Researcher: The target is a DUF469 family protein from Pseudomonadota, and the sequence may be just one domain of it. The binder is a 67-residue minibinder.
Target sequence: MLKPVSKPRSRRLRKKLHIDEFQQLGFRIEFKLRPGMTDAQEDNFWDEFILEAIEANQLLFAGSETGFVVPMGSVSATPEHQQRVQTWLKARLEVFSVNIGPLMDAWYPESL
Starting binder, our first template: QEEEELEYLEYLRERYRMWVDELEEALEESSKSPRRKAQIEKFKEFVEEKFEERFEFALEELEEEEQ

This is the structural model for those sequences.
């Protein structure tokens, strides 16, 4: 533990340790849609969410009312990404609760 | 040693399978939203790319570039 980061690492080791260019942060989201929406209303909500909250911010989303967000490419998610998604969701009449999780390792979500 | 590399490969397979299962479930739930469906497919390709690189690296280590 004391030594893993004290010396330059090969690309191979950096990939195994998930450091530098191989770490990518994402975040979990959870929200609740109001009951009583028609299928058409739900489809329209999802289309707008994906277009305006996710794709407009160069993000990817996996899930439904609970899911995971990660940026496209190699960059990590940022607090601004979290805030933009949260703000979009909170402005929607279809949504009555929103929880944005902390930034975490997208591929190896392990904490110490 | 070689045992640690095998454990890492198994860990990678587990993480990959978890992601694929999550994305397939989301895909089934998105049947009426073409934009959402396309986005989930894009995410799936992204996951495959990320794990493919990791698998190739781990397999090369097992085949001993060391000898």
């Amino acid at each position: 533990m004391l030594k893993p980061v004290s010396k330059p690492r090969s690309r191979r080791l950096r990939k195994k340790l998930h450091i530098d260019e191989f770490q990518q942060l994402g975040f979990r989201i959870e929200f609740k849609l109001r009951p009583g929406m028609t299928d058409a209303q739900e489809d329209n909500f999802w289309d707008e969410f994906i277009l305006e909250a996710i794709e407009a911010n160069q993000l990817l989303f996996a899930g439904s009312e609970t899911g995971f967000v990660v940026p496209m490419g190699s960059v990590s998610a940022t607090p601004e990404h979290q805030q933009r998604v949260q703000t979009w969701l909170k402005a929607r009449l279809e949504v009555f609760s929103v929880n944005i999780g902390p930034l975490m390792d997208a591929w190896y979500p392990e904490s110490l | 040693q070689e045992e640690e590399e095998l454990e890492y490969l198994e860990y990678l397979r587990e993480r990959y399978r978890m992601w694929v299962d999550e994305l397939e479930e989301a895909l089934e739930e998105s049947s009426k939203s073409p934009r959402r469906k396309a986005q989930i497919e894009k995410f799936k390709e992204f996951v495959e790319e990320k794990f493919e690189e990791r698998f190739e690296f781990a397999l090369e280590e097992l085949e001993e570039e060391e000898q």
What does the site look like?

Modeller: It mixes greasy and charged surface. Target helices supply L13, L17, W46 and I50 alongside K16, D47 and E55. Target strands add L60, F61, A62 and V70, and loops bring M72, G73, W107 and Y108. The binder lays two helices across this. Nothing here is measured: structures are modelled, and every verdict on binding is a computed one, drawn from how a structure prediction model rated the interface.

Researcher: The first candidate pairs R36->F with I40->L, both on binder helix 2. In the template, R36 packs against the target's W46 and hydrogen-bonds to the backbone of G63, while I40 only grazes F61. Beneficial, detrimental or neutral?

Modeller: Detrimental, and by a large margin in the prediction, so the template stays. The model can't place either new side chain with confidence. Phenylalanine is bulky and may fit poorly at 36, but the edits came together, so neither can be singled out.

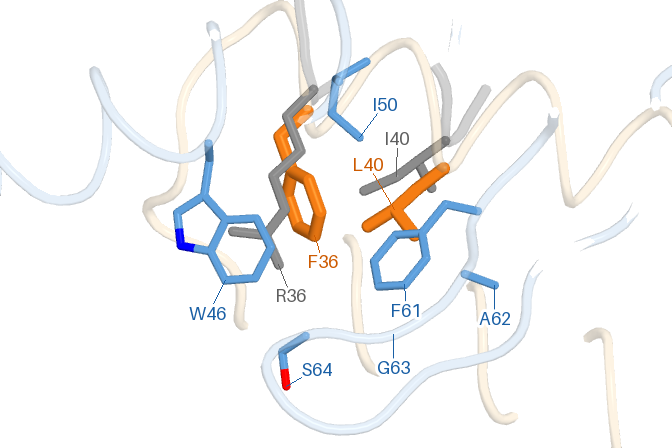
Close-up of R36->F and I40->L, with old side chains gray, new ones orange and the target's residues, including W46, F61 and G63, blue. Throughout, dashed lines are the polar contacts of just the one model drawn; the description keeps to bonds found in a majority of the models.

Researcher: Next, A26->Q on helix 1 with K42->L on helix 2. A26 lightly touches the target's G63; K42 lies against L60 and M72. Does the pair disrupt association with the target?

Modeller: Yes, it is predicted to be disrupted, and the template is kept. Q26 does gain packing on G63 and a hydrogen bond to its backbone, but L42 has only slight contact with L60 and M72, and the whole pose moves. Leucine is shorter than lysine, which may cost coverage there, though the pair can't be separated.

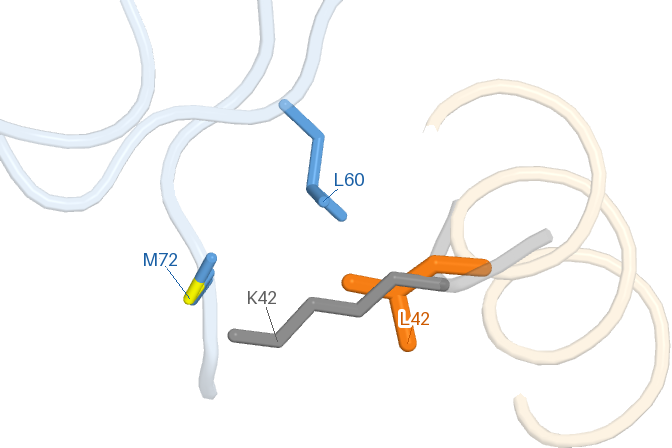
Close-up of K42->L beside the target's L60 and M72.

Researcher: Now F46->I and K50->Q, both on helix 2. F46 packs on the target's L60, V70, M72, G73 and W107. K50 packs on W107 and hydrogen-bonds to the backbone of G73. True or false: this candidate outperforms the template?

Modeller: False; it is expected to underperform, so the template holds. I46 keeps only a faint touch on L60, and Q50 keeps W107 but loses G73. The pose shifts, and new contacts from Y8, Y11 and E53 to the target's K3, M1 and K16 don't make up for it. Isoleucine is smaller than phenylalanine and has no ring, a likely part of the loss.

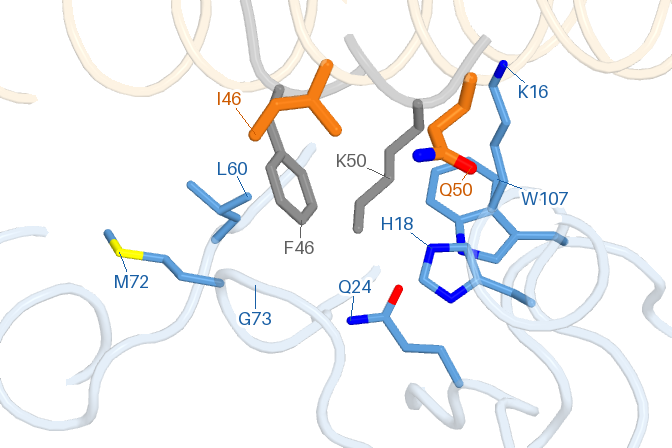
Close-up of F46->I and K50->Q near the target's L60, M72, G73 and W107.

Researcher: Then E29->Y, at the end of helix 1, and E53->I, on helix 2. E29 just reaches the target's S64, and E53 has no steady contact. Does this make the binder worse or better?

Modeller: Much worse, by prediction, and the template is unchanged. Neither new residue gets a reliable placement. The old contacts were so slight that they don't explain a drop this large.

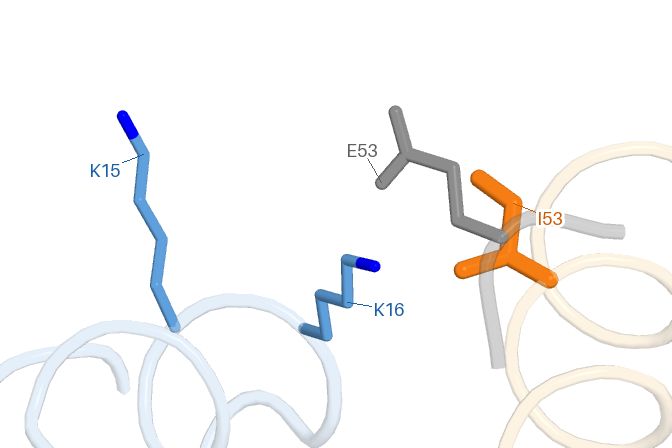
Close-up of E53->I near the target's K15 and K16.

Researcher: The next candidate joins K32->R, in the loop between the helices, to R36->F. K32 forms a salt bridge with the target's D39; R36 has the W46 and G63 contacts already described. Is the binder likely to be stickier?

Modeller: No, it is modelled as far less sticky, and the template remains. Both positions lose a trustworthy pose. Arginine keeps lysine's positive charge, so F36, present in both failed pairs, looks the likelier problem. That is suspicion, not proof.

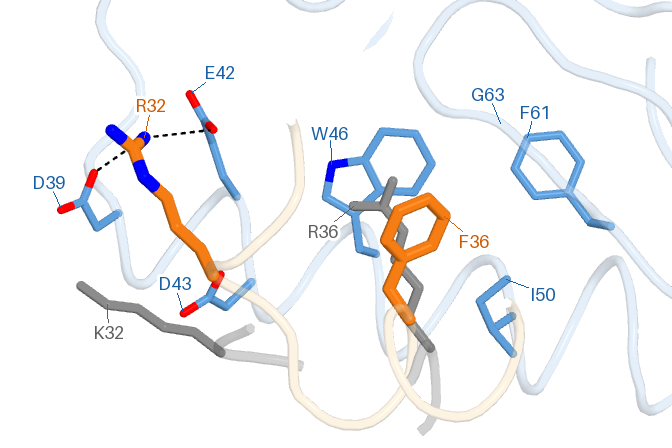
Close-up of K32->R and R36->F near the target's D39, W46, F61 and G63.

Researcher: Two helix 2 phenylalanines change next: F43->I and F46->Y. F43 packs on the target's L60, F61, A62, V70 and W107, and F46 on L60, V70, M72, G73 and W107. Which label fits?

Modeller: Detrimental, with a large predicted loss; the template stands. The model commits to no position for either residue. One edit removes a ring and the other adds a polar hydroxyl on a mostly greasy surface. Either could hurt, and this pair can't say which does.

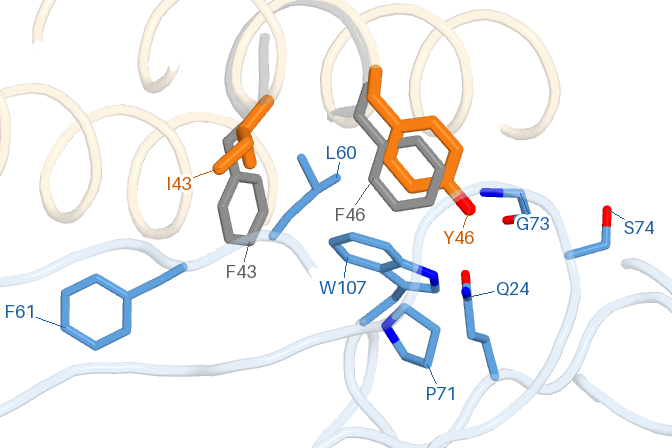
Close-up of F43->I and F46->Y, laid onto the earlier design's pose, near the target's L60, F61, G73 and W107.

Researcher: Now F43->Y with R54->F, again on helix 2. F43 has the contacts just listed. R54 packs on the target's Y108 and hydrogen-bonds to the backbone of F22. Is association disrupted?

Modeller: Yes, severely, according to the prediction, and the template is retained. Again there is no dependable placement for the new side chains. Tyrosine's hydroxyl may sit badly among the greasy neighbors of 43, but R54->F could be equally to blame.

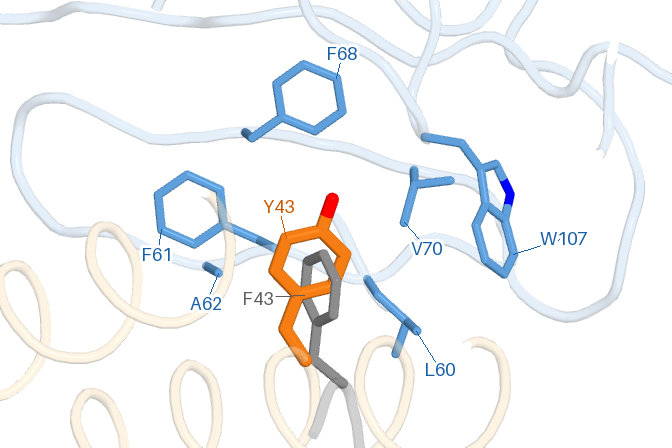
Close-up of F43->Y near the target's L60, F61, A62, F68, V70 and W107.

Researcher: A single edit now: E2->L, near the start of helix 1, where E2 has no steady contact with the target. True or false: it beats the template?

Modeller: False; it is predicted to do worse, and the template carries on. L2 makes no steady contact either, yet the pose shifts. The binder's Y11 trades the target's Y108 for the target's L2, and R54 trades the backbone of F22 for H18. F57 also gains K16. The contacts don't explain the loss.

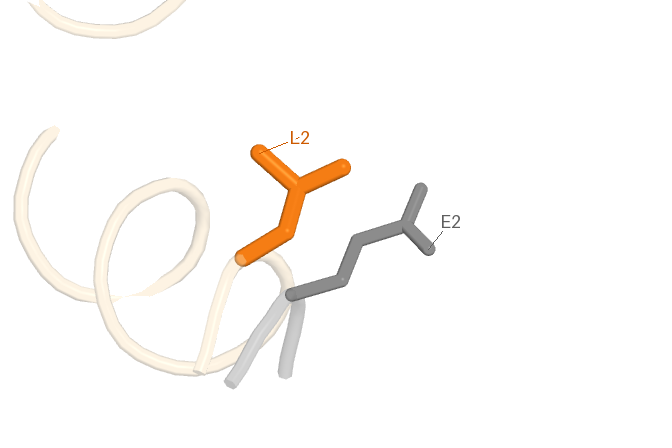
Close-up of E2->L, with no target residue close enough to be drawn.

Researcher: Another single edit: L12->Y on helix 1. L12 packs on the target's Y108. Worse or better?

Modeller: Far worse in the computed ranking, so the template stays put. Y12 has no settled position in the model. Tyrosine is much larger than leucine, and the space beside Y108 may not admit it.

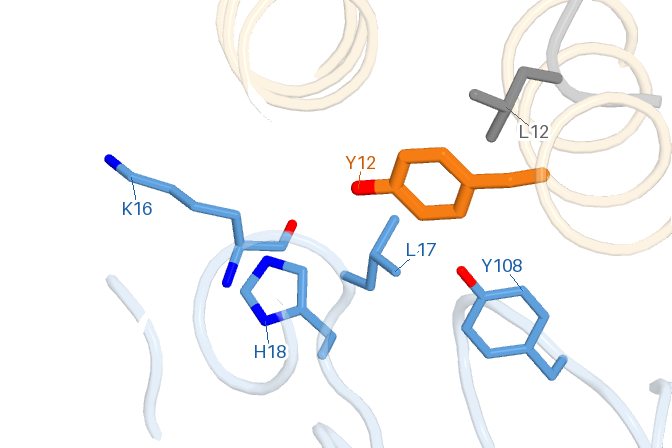
Close-up of L12->Y near the target's K16, L17, H18 and Y108.

Researcher: Next, I40->V and F57->V on helix 2. I40 barely meets the target's F61, and F57 has no steady contact. Likely stickier?

Modeller: Yes, likely stickier by prediction, and this candidate becomes the template. V40 has no steady contact, but V57 now packs on the target's L13, K16 and L17. In the shifted pose, E5 forms a salt bridge with K7 and Y8 packs on P4 and L17, while R54 loses the backbone of F22. A small greasy side chain plausibly suits L13 and L17, though the edits aren't separated.

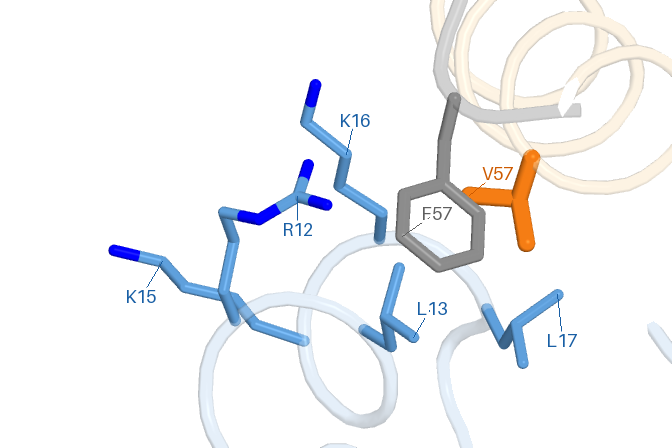
Close-up of F57->V near the target's L13, K16 and L17.

Researcher: On that new template, R35->H and V47->M, both on helix 2. R35 packs on the target's D47, I50 and L51; V47 packs on W107. Beneficial, detrimental or neutral?

Modeller: Detrimental, and heavily so in the prediction; the template is not replaced. Oddly, H35 keeps all three neighbors and its backbone hydrogen-bonds to D47, while M47 still packs on W107. Elsewhere, E5 loses K7 and Y8 loses P4 and L17, despite new contacts from R15, L23 and K42. The contacts at the edited positions don't account for so large a drop.

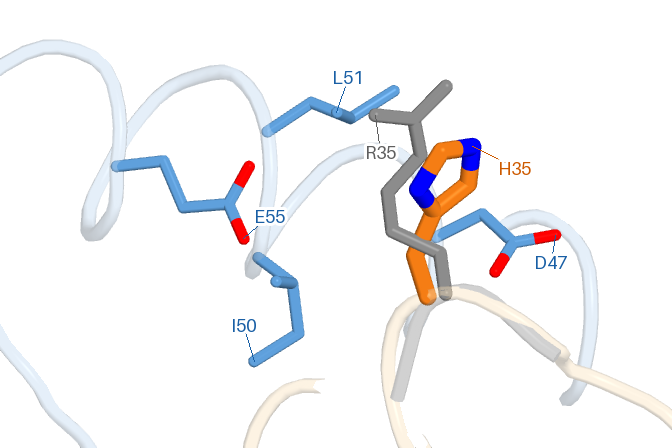
Close-up of R35->H near the target's D47, I50, L51 and E55.

Researcher: Now R54->M alone. In this template, R54 packs on the target's L17, H18 and W107 and hydrogen-bonds to the backbone of W107. Does the edit disrupt association?

Modeller: No, association is predicted to be promoted, and R54->M joins the template. M54 gives up the hydrogen bond but packs on L17, H18, W107 and Y108. W19 and Q39 gain hydrogen bonds to the backbones of A106 and F61, while K32 loses D39. An uncharged, flexible side chain probably suits this largely greasy patch better than arginine.

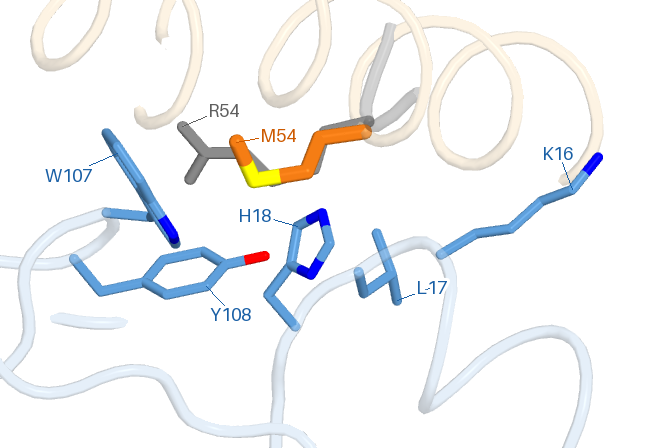
Close-up of R54->M near the target's L17, H18, W107 and Y108.

Researcher: Next, Y8->L on helix 1. Y8 packs on the target's P4, L17 and Y108, with a hydrogen bond to Y108. True or false: it outperforms the template?

Modeller: False; the two are predicted to be about level, so the template stays. L8 keeps only P4. K32 regains D39, but W19 loses the backbone of A106. Y8's contacts may simply contribute little to the prediction.

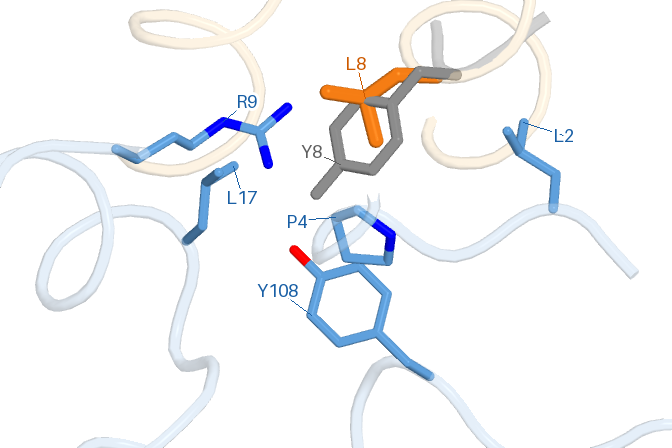
Close-up of Y8->L near the target's P4, L17 and Y108.

Researcher: Then R35->E and E61->A, on helix 2. R35 packs on the target's D47 and I50, and E61 makes salt bridges with K7 and R9. Worse or better?

Modeller: Neither, to any clear degree, in the prediction; the template is kept. E35 sits near D47 with the same negative charge, and A61 touches nothing steadily. Charge alone would suggest a loss, so the contacts leave this tie unexplained.

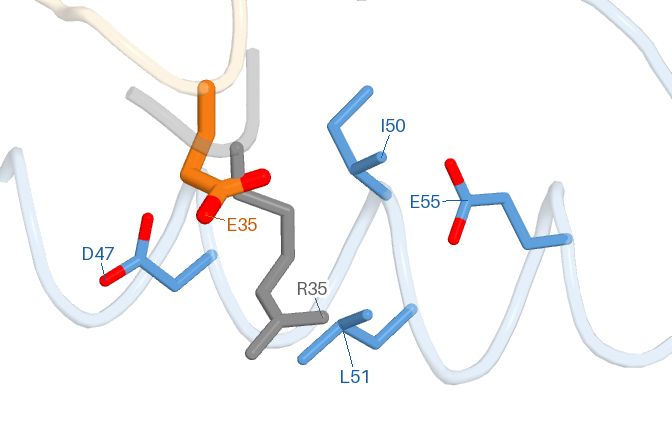
Close-up of R35->E near the target's D47, I50, L51 and E55.

Researcher: Now Q39->N with K50->E. Q39 packs on the target's I50 and L60 and hydrogen-bonds to E55 and the backbone of F61. K50 packs on H18 and W107 and hydrogen-bonds to the backbone of G73. Likely stickier?

Modeller: No, likely less sticky by the model's estimate, and the template remains. N39 loses E55 but keeps the rest. E50 exchanges the G73 bond for one to H18 and still packs on W107. F46 also loses M72, and M54 loses H18. Asparagine is shorter than glutamine, which may explain the lost E55 contact, but the pair shares the blame.

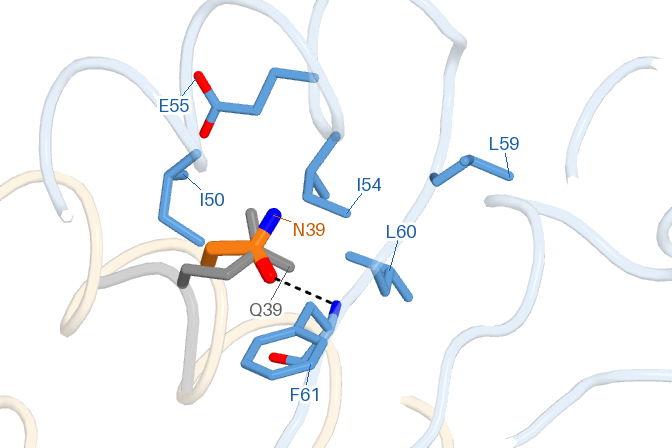
Close-up of Q39->N near the target's I50, E55, L60 and F61.

Researcher: Next, Y11->E on helix 1 and F46->Y on helix 2. Y11 packs on the target's M1, L2, K3, P4 and Y108; F46 still covers L60, V70, M72, G73 and W107. Which label?

Modeller: Detrimental, by a wide predicted margin, so the template doesn't change. E11 barely meets M1 and L2. Y46 loses M72 but keeps its other neighbors, and adds hydrogen bonds to Q24 and the backbones of P71 and G73. A charged glutamate likely suits greasy M1 and L2 poorly, though Y46 isn't cleared.

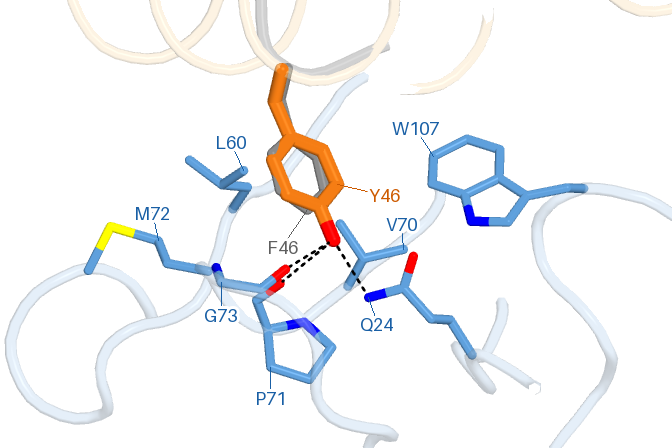
Close-up of F46->Y near the target's Q24, L60, P71, G73 and W107.

Researcher: Now R36->L and F51->Y, on helix 2. R36 packs on the target's W46 and hydrogen-bonds to the backbone of G63; F51 packs on W107. Is association disrupted?

Modeller: No, the prediction has it promoted, and both edits enter the template. L36 packs on W46 and F61. Y51 stays on W107 and adds a hydrogen bond to its backbone. E22, S33 and V40 gain L112, W46 and A62, while E53 loses K16. Leucine's greasy surface is a plausible match for W46 and F61, but credit is shared.

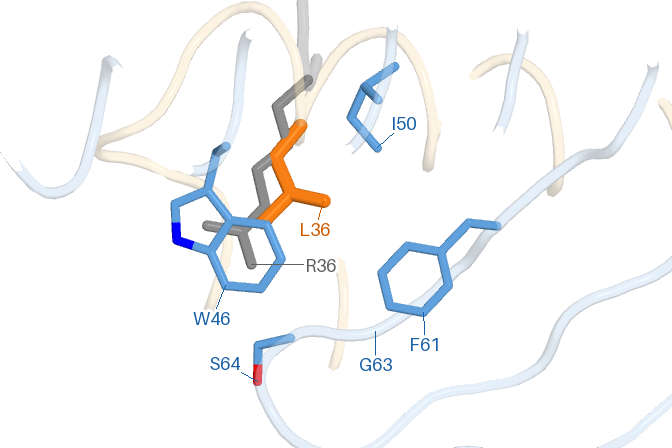
Close-up of R36->L near the target's W46, I50, F61 and G63.

Researcher: On the updated template, E29->Q. E29 hydrogen-bonds to the target's S64. True or false: it does better?

Modeller: False; a tie is predicted, and the template stays. Q29 keeps the hydrogen bond and also packs on S64, and E14 gains M1. Both side chains are polar and similar in size, so they probably do the same job.

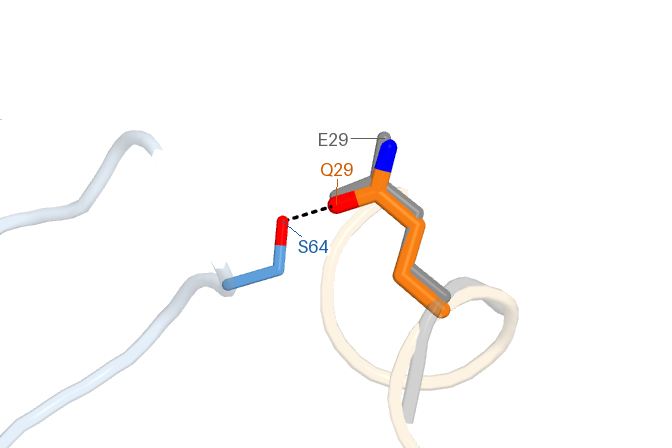
Close-up of E29->Q beside the target's S64.

Researcher: Last, L36->F. L36 packs on the target's W46 and F61. Worse or better?

Modeller: Worse, by prediction, so the template stands. F36 keeps W46 and F61 and adds I50, but R15 loses Y108 and E22 loses L112. The larger ring may fit less well than leucine, even with more contacts of its own.

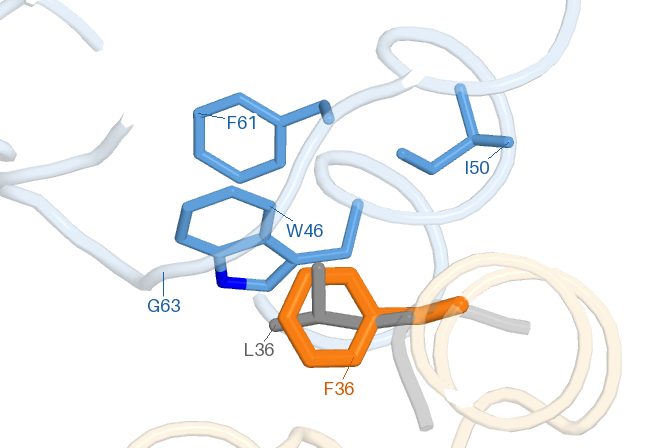
Close-up of L36->F near the target's W46, I50, F61 and G63.

Researcher: Which design finishes as the overall best?

Modeller: The one carrying I40->V, F57->V, R54->M, R36->L and F51->Y. It is predicted to be far better than the start, with a confident modelled interface.
Final binder: QEEEELEYLEYLRERYRMWVDELEEALEESSKSPRLKAQVEKFKEFVEEKYEEMFEVALEELEEEEQ

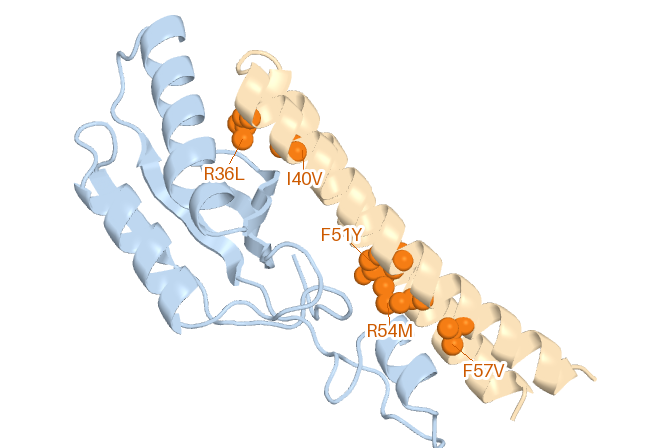
The whole final complex, with the target pale blue, the binder pale orange and the side chains that differ from the start shown as orange spheres.

Researcher: So what does this target want from a binder?

Modeller: The predictions favor a greasy core on helix 2. F43 and F46 cover the target's L60, V70 and their neighbors, and every candidate that changed either one fell, though always alongside another edit. Position 36 favors leucine against W46 and F61; phenylalanine there did worse on its own. Position 54 favors methionine over arginine, beside L17, H18, W107 and Y108. Valine at 57 and tyrosine at 51 look good, but each arrived with a partner.

On helix 1, L12 should stay, since tyrosine there is predicted to be very costly. Y11 also looks worth keeping beside M1 and L2, with the doubt that its one replacement came in a pair. Around this core, polar residues suit the polar spots: Q39 near E55, K50 at the backbone of G73, and glutamate or glutamine at 29 by S64. Position 8 tolerates leucine, and 35 gives mixed signals.

What to avoid, then, is extra bulk at 12 or 36, and, more tentatively, a charge at 11 or a smaller or more polar residue at 43 or 46. More contacts don't guarantee a better prediction, and whether any of these designs really binds is still unknown.